How does a small protein hold on to a greasy patch ringed with charges? On the target here, an SseB protein N-terminal domain-containing protein from Sulfobacillus thermosulfidooxidans, two helices present leucines, methionines and a phenylalanine, bordered by aspartates, arginines and histidines. A binder has to cover the former while accommodating the latter.

The target sequence: MDKQDNDMTRLLSALLPDETVVGNPYWALMQWKQDHLTGTLWTIPYHEHQVIPLFTSREQAEQVHLTINTPDQYVVRGLSRMHLHFVVRTASKETHFAVVDEILANGQFALTLITPQNLLARGV

The starting design, a 77-residue minibinder with four helices: SKLTEEELEETRKKFRKQYEKIKEIMEEAGAPKEKIEEVKENFERFEKSPKFLEKASKYLSKPISLGEFFEMLSDYQ

Here is the predicted structure of the unmutated complex.
């Protein structure tokens, strides 16, 4: 194995949440590529937008993870304040964030769009 | 494609610039000092590797966003 390949993914992994990070309050589905996280968050269409859904409990995120088309390509991760700052800075300018208010009986989401500014604001 | 020492140093400067962006974000977010030091140590390790810098130079030949930098780290070949 080439040590340079491991070193690059180790650097990226140091910037991303491991399994121990607790959402505060946000949890997300983060792309898993072979043996490491990429930092890219699961994105879905919502009305006229592409949105990154953020969940307010681990259980809700886990429930959704079981239902997606490519469950082996994502993992559930809590986002610390640092991780929220990174995901905001790395997301496409065209992509919006949304808080998942509830998962509807038909499997669709009730979402509330949230600006990056409000997402990063110190809330309770 | 071997890089000259001048090209290696230029790549190192561009790589260090990405670290400075990341450090600023971590400080703004109130990240623990221990975590900032961990990331710094990782960046310093990569800066000492000509092999890493030669591979990274392909991606750092032009200005890249932080998202593109993360993609570079993820898509290593």

Each mutant was made from the best design so far, the template, and compared with it. Every structure and verdict reflects a prediction model's view of the interface, with nothing measured in a lab. Edits always name binder residues.

The first mutant was K55F/G67P/M72L. K55, in helix 3, formed a salt bridge with target D5; in helix 4, G67 grazed target T90 and M72 had no lasting contact. The mutant was flagged as probably far looser than the template. P67 settled against T90, but F55 found no partner, and binder K51 lost its bridge to target D2. Giving up charge pairs at this acidic edge may explain the drop.

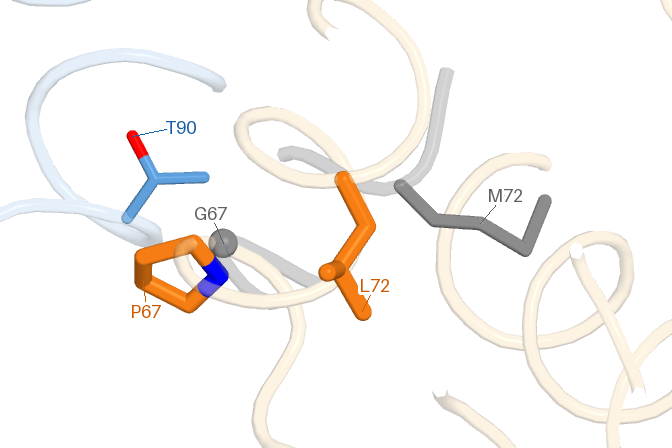
G67P and M72L with target T90, showing old side chains in gray, new ones in orange and target residues in blue. Each close-up shows one of several predicted models, with close polar atoms joined by dashes; some don't hold up in repeat predictions, and the text doesn't count them.

In I25L/M72F/Y76L, the edits replaced I25, which rested on target H85, F86 and R89 from helix 1, the unengaged M72, and Y76, which lay against target D5 and M8. Predicted affinity fell steeply. No reliable bound structure emerged, so contacts could not reveal which edit mattered.

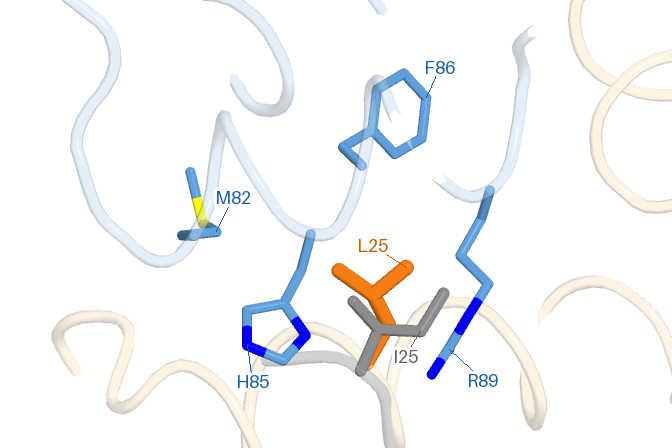
I25L beside target M82, H85, F86 and R89.

F46P/K51L/D75H altered three helices. F46 covered target D7, M8 and L11, while K51 and D75 paired with target D2 and K33, respectively. This variant was predicted to lose much of its affinity, and its placement was uncertain. Proline, lacking a backbone amide hydrogen, may have disrupted helix 2 while the other edits removed salt bridges.

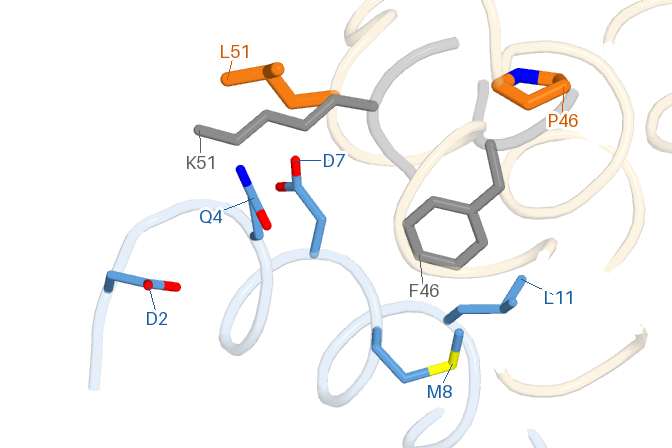
F46P and K51L with target D2, Q4, D7, M8 and L11.

S74Y/Q77K changed the binder's tail end, where S74 made a backbone hydrogen bond to target H36 and touched T38, and Q77 brushed target D5. The modelled mutant engaged the target far less strongly than the template did. Y74 leaned on H36 without the hydrogen bond, K77 made only glancing contacts, and binder L73 left target L11. Perhaps the bulky ring displaced helix 4.

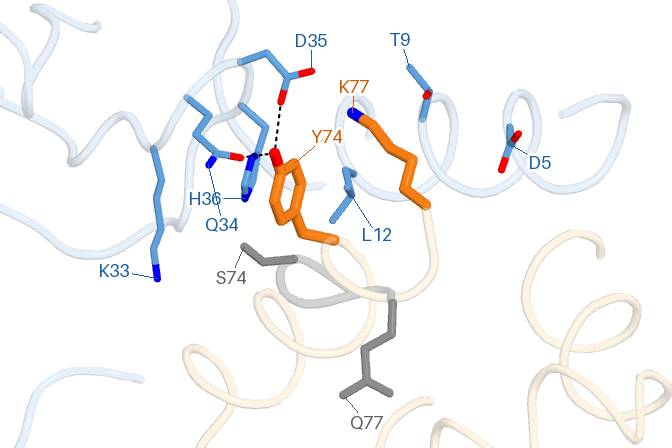
S74Y and Q77K near target D5, T9, D35 and H36.

I25T put a smaller, polar side chain where isoleucine had met target H85, F86 and R89. It produced tighter predicted binding and became the template. Threonine kept those neighbours and added a hydrogen bond to R89, although binder E28 and K51 lost their salt bridges. It probably suited this boundary by offering a methyl group to the rings and a hydroxyl to the arginine.

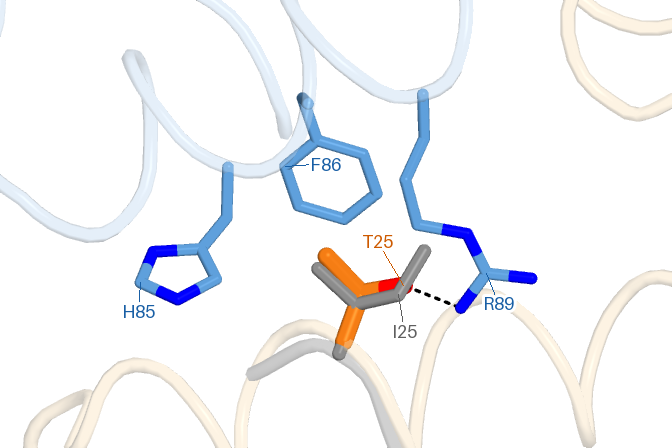
I25T against target H85, F86 and R89.

K21R/I22G/L73V replaced K21, which skimmed target R89, and two hydrophobic residues: I22, on target L15 and F86, and L73, on target M8, L11 and L12. It came out as probably much looser than the template, with no dependable binding geometry. Shrinking both hydrophobic side chains plausibly left gaps, and glycine may have weakened helix 1.

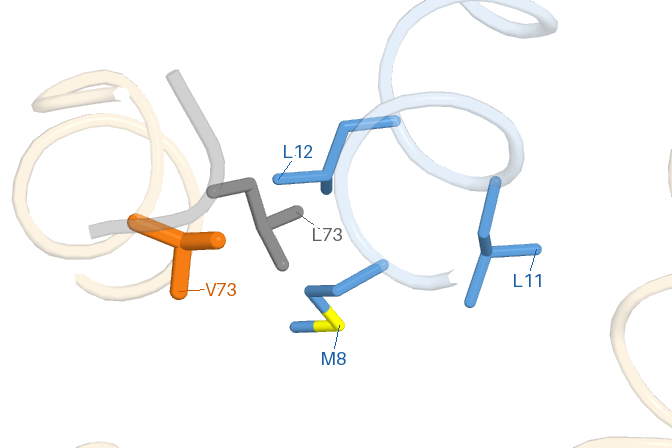
L73V with target M8, L11 and L12.

I22L/K35E reshaped the contact with target L15 and F86 and reversed the charge of K35, which hydrogen-bonded to the backbone of target A14 and lay along M82. It would seem from the prediction that affinity ended up far lower. The complex could not be placed with confidence. Glutamate cannot donate lysine's hydrogen bond, a possible cause, though leucine's different branching could also have mattered.

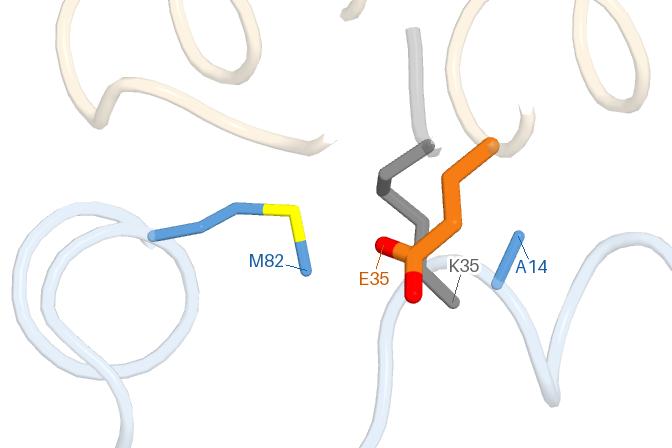
K35E beside target A14 and M82.

In K21G/V39P/K55S, the old K21 had grazed target R89, V39 had touched target L15, and K55 had paired with target D5. The variant suffered a large loss of computed affinity. P39 reached target A14 and L15, but binder F43 and F46 both left target L11, and S55 held nothing steadily. A distorted helix 2 and the missing bridge were both plausible causes.

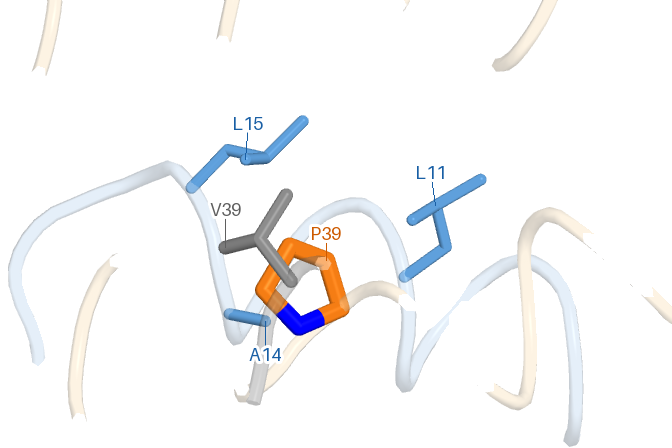
V39P near target L11, A14 and L15.

E38K/F46W/L66Q changed E38, at the fringe of target A14; F46, over target D7, M8 and L11; and L66, on target F86, R89 and T90. The mutant was predicted to engage far less strongly, and gave no trustworthy arrangement. Tryptophan may have been too large, or glutamine too polar beside F86.

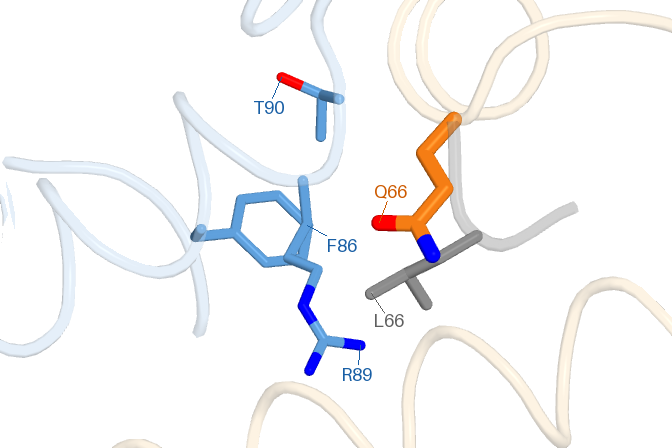
L66Q with target F86, R89 and T90.

Q77Y enlarged the terminal residue, which had only brushed target D5 and N6. The result was weaker predicted binding. Yet tyrosine lay against target M8, T9, L12 and H36 and hydrogen-bonded to the backbone of M8 and T9. These added contacts did not explain the loss: a busier interface need not be a better one.

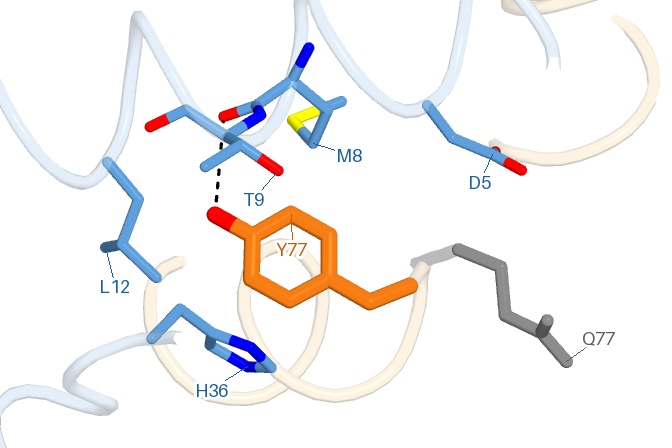
Q77Y among target D5, M8, T9, L12 and H36.

K55I/Q77E replaced the lysine bridging to target D5 and the glutamine hovering near that same aspartate. It was flagged as probably far looser. E77 touched target M8 and hydrogen-bonded to H36, but I55 had no stable partner, and binder F43 and F52 lost target L11 and M8, respectively. Removing a positive charge and adding a negative one likely suited this acidic region poorly.

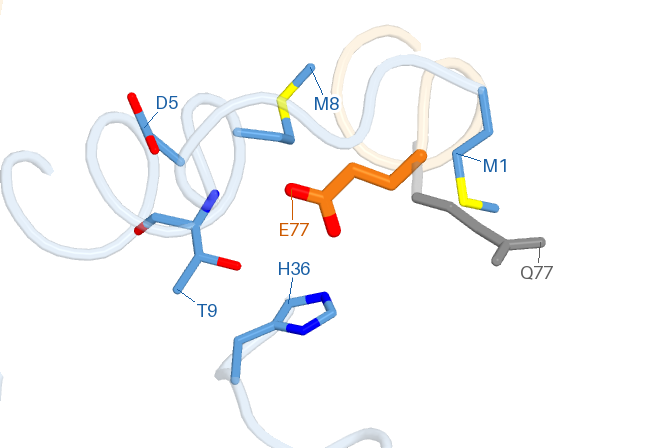
Q77E near target D5, M8, T9 and H36.

E38I/N42D altered two lightly engaged positions in helix 2, both near target A14, with N42 also close to target R10 and L11. The pair left predicted affinity much lower. D42 formed a salt bridge with R10, which I38 also touched, but binder K35 lost its hydrogen bond to A14 and binder F70 left target L12. The new attraction may have pulled the binder out of register.

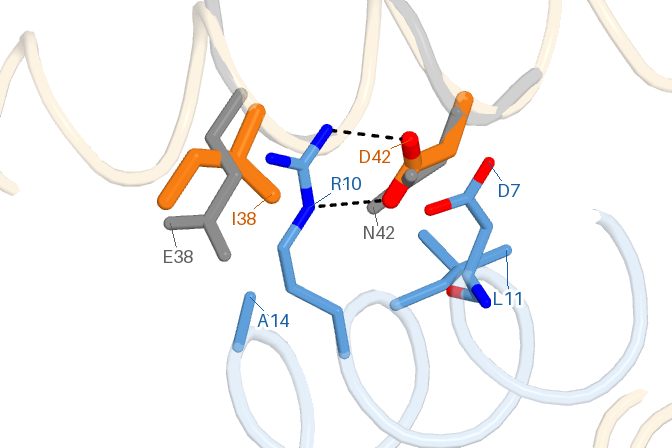
N42D and E38I with target D7, R10, L11 and A14, the old binder overlaid on the new pose.

In E28Y/F52W/Q77R, the outgoing E28 had skimmed target H85, F52 had rested on target M8, and Q77 had sat loosely by target D5 and N6. This variant lost a great deal of modelled affinity. Y28 met H85, W52 kept M8, and R77 bridged to target D35 while hydrogen-bonding to H36 and the backbone of K33. Nothing in those contacts accounted for the decline.

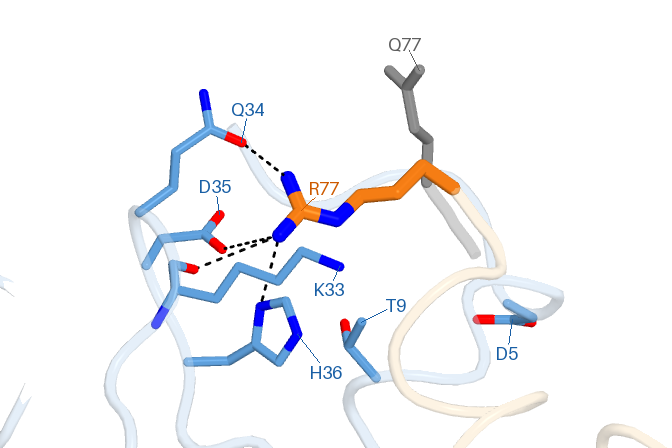
Q77R beside target K33, Q34, D35 and H36.

T25M/A29S/L73V replaced the threonine bonded to target R89, the alanine tucked against target M82 and H85, and the leucine covering target M8, L11 and L12. Predicted engagement was far weaker, with no convincing bound structure. The lost hydroxyl at 25, added polarity at 29 and shorter reach at 73 could each have contributed.

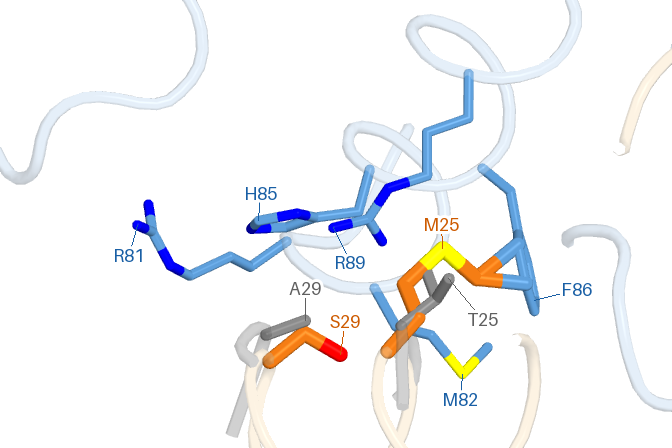
T25M and A29S with target M82, H85, F86 and R89.

F46L/Y76L exchanged two aromatics for leucine: F46, on target D7, M8 and L11, and Y76, on M8. Together they produced tighter predicted binding, and both joined the template. The leucines kept those contacts, while binder E38 closed onto target A14 and binder N42 onto target R10 and L11, though binder L73 lost M8. Smaller side chains may have let helix 2 sit closer, but neither edit was tested alone.

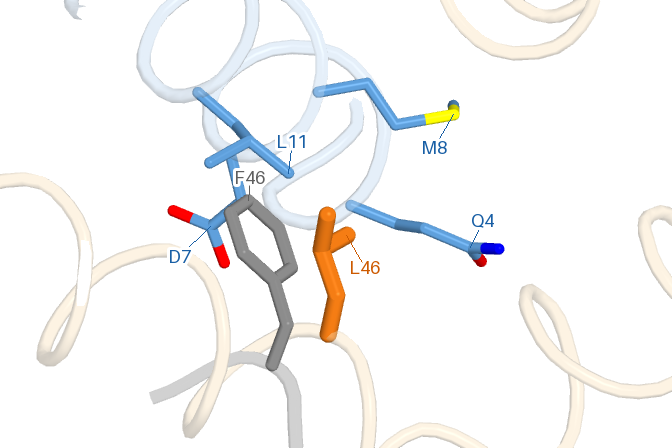
F46L against target Q4, D7, M8 and L11.

T25I/E71Q/S74A changed T25 and S74, hydrogen-bonded to target R89 and H36 respectively, and E71, which had no regular partner. The mutant was probably looser than the template, by prediction. A74 bonded to H36 through the backbone and Q71 grazed target T40, but I25 lacked the bond to R89, and binder L66 and F70 shed contacts. This fitted the earlier preference for threonine without isolating it.

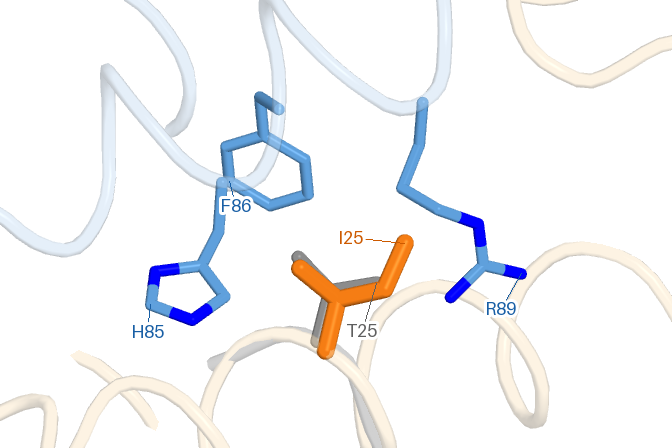
T25I beside target H85, F86 and R89.

T25I/L66Q/F70V combined the same reversion beside target R89 with edits to L66, on target F86 and T90, and F70, which spanned target L12, L15, L16, F86 and T90. Computed affinity appeared far lower. I25 again lacked the hydrogen bond, and Q66 and V70 scarcely reached the target. Uncovering the hydrophobic centre was a likely contributor.

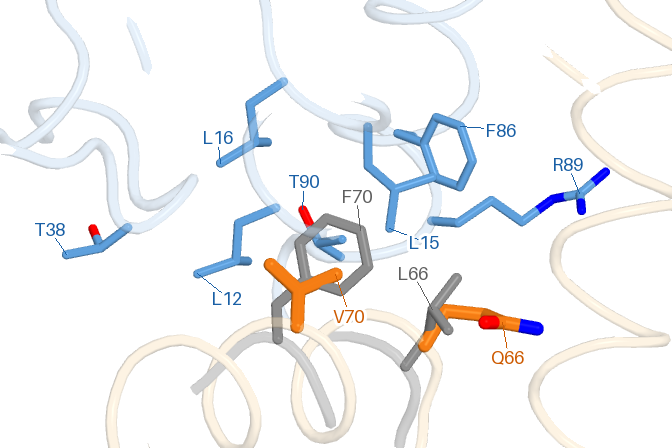
F70V and L66Q with target L12, L15, L16, F86 and T90.

N42I/K55R/Q77L changed N42, on target R10 and L11; K55, by now only brushing target D5; and Q77, which now touched target M8, T9 and H36 and hydrogen-bonded to T9. The variant gained predicted affinity and became the template. I42 lay across target D7, R10 and L11, R55 restored the salt bridge to D5, and L77 met target D5, M8 and H36. Arginine's reach and the added nonpolar surface may both have helped, though their shares could not be separated.

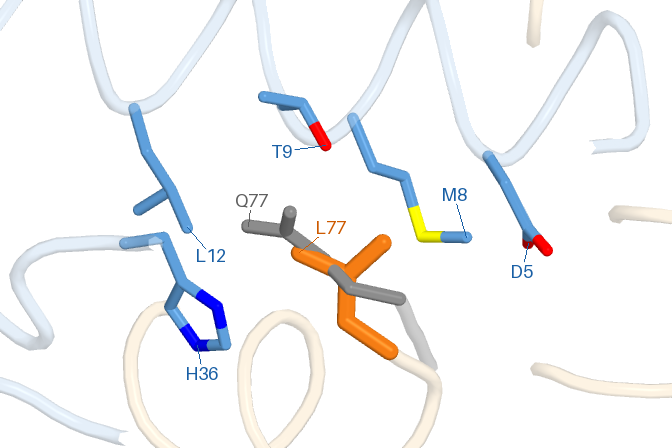
Q77L among target D5, M8, T9, L12 and H36.

That design, carrying I25T/N42I/F46L/K55R/Y76L/Q77L, was the best overall, with a confidently modelled interface and predicted binding far better than at the start.

Its sequence: SKLTEEELEETRKKFRKQYEKIKETMEEAGAPKEKIEEVKEIFERLEKSPKFLERASKYLSKPISLGEFFEMLSDLL

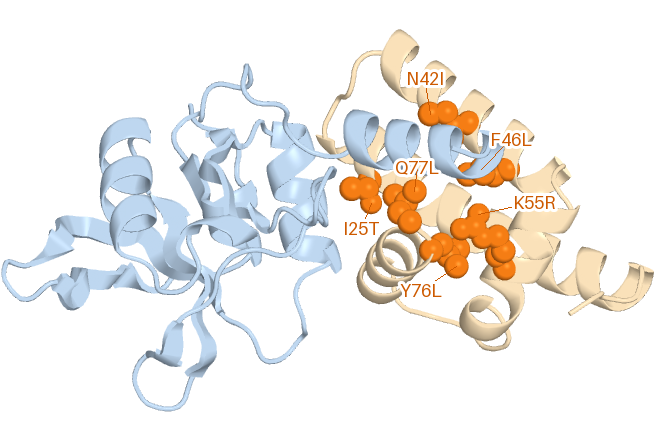
The final complex, with the target pale blue, the binder pale orange and side chains that differ from the start as orange spheres.

Against this target, the predictions favored keeping the hydrophobic centre covered. Binder I22, M26, L66 and F70 surrounded target F86, while binder V39, F43 and L73 met target L11. Along the target's first helix, medium aliphatic side chains did well in combination: isoleucine at binder position 42 and leucines at 46, 76 and 77.

At the rim, the predictions favored matched polar partners: threonine at binder position 25 for target R89, the only gain traced to a single edit, and a positive residue at 55 for target D5. The best design also kept binder K35 bonded to the backbone of target A14. The things to avoid, judged mostly from combined edits, were new prolines or glycines in helices, smaller or polar replacements at binder positions 22, 66, 70 and 73, and new bulky aromatics, even where they added contacts.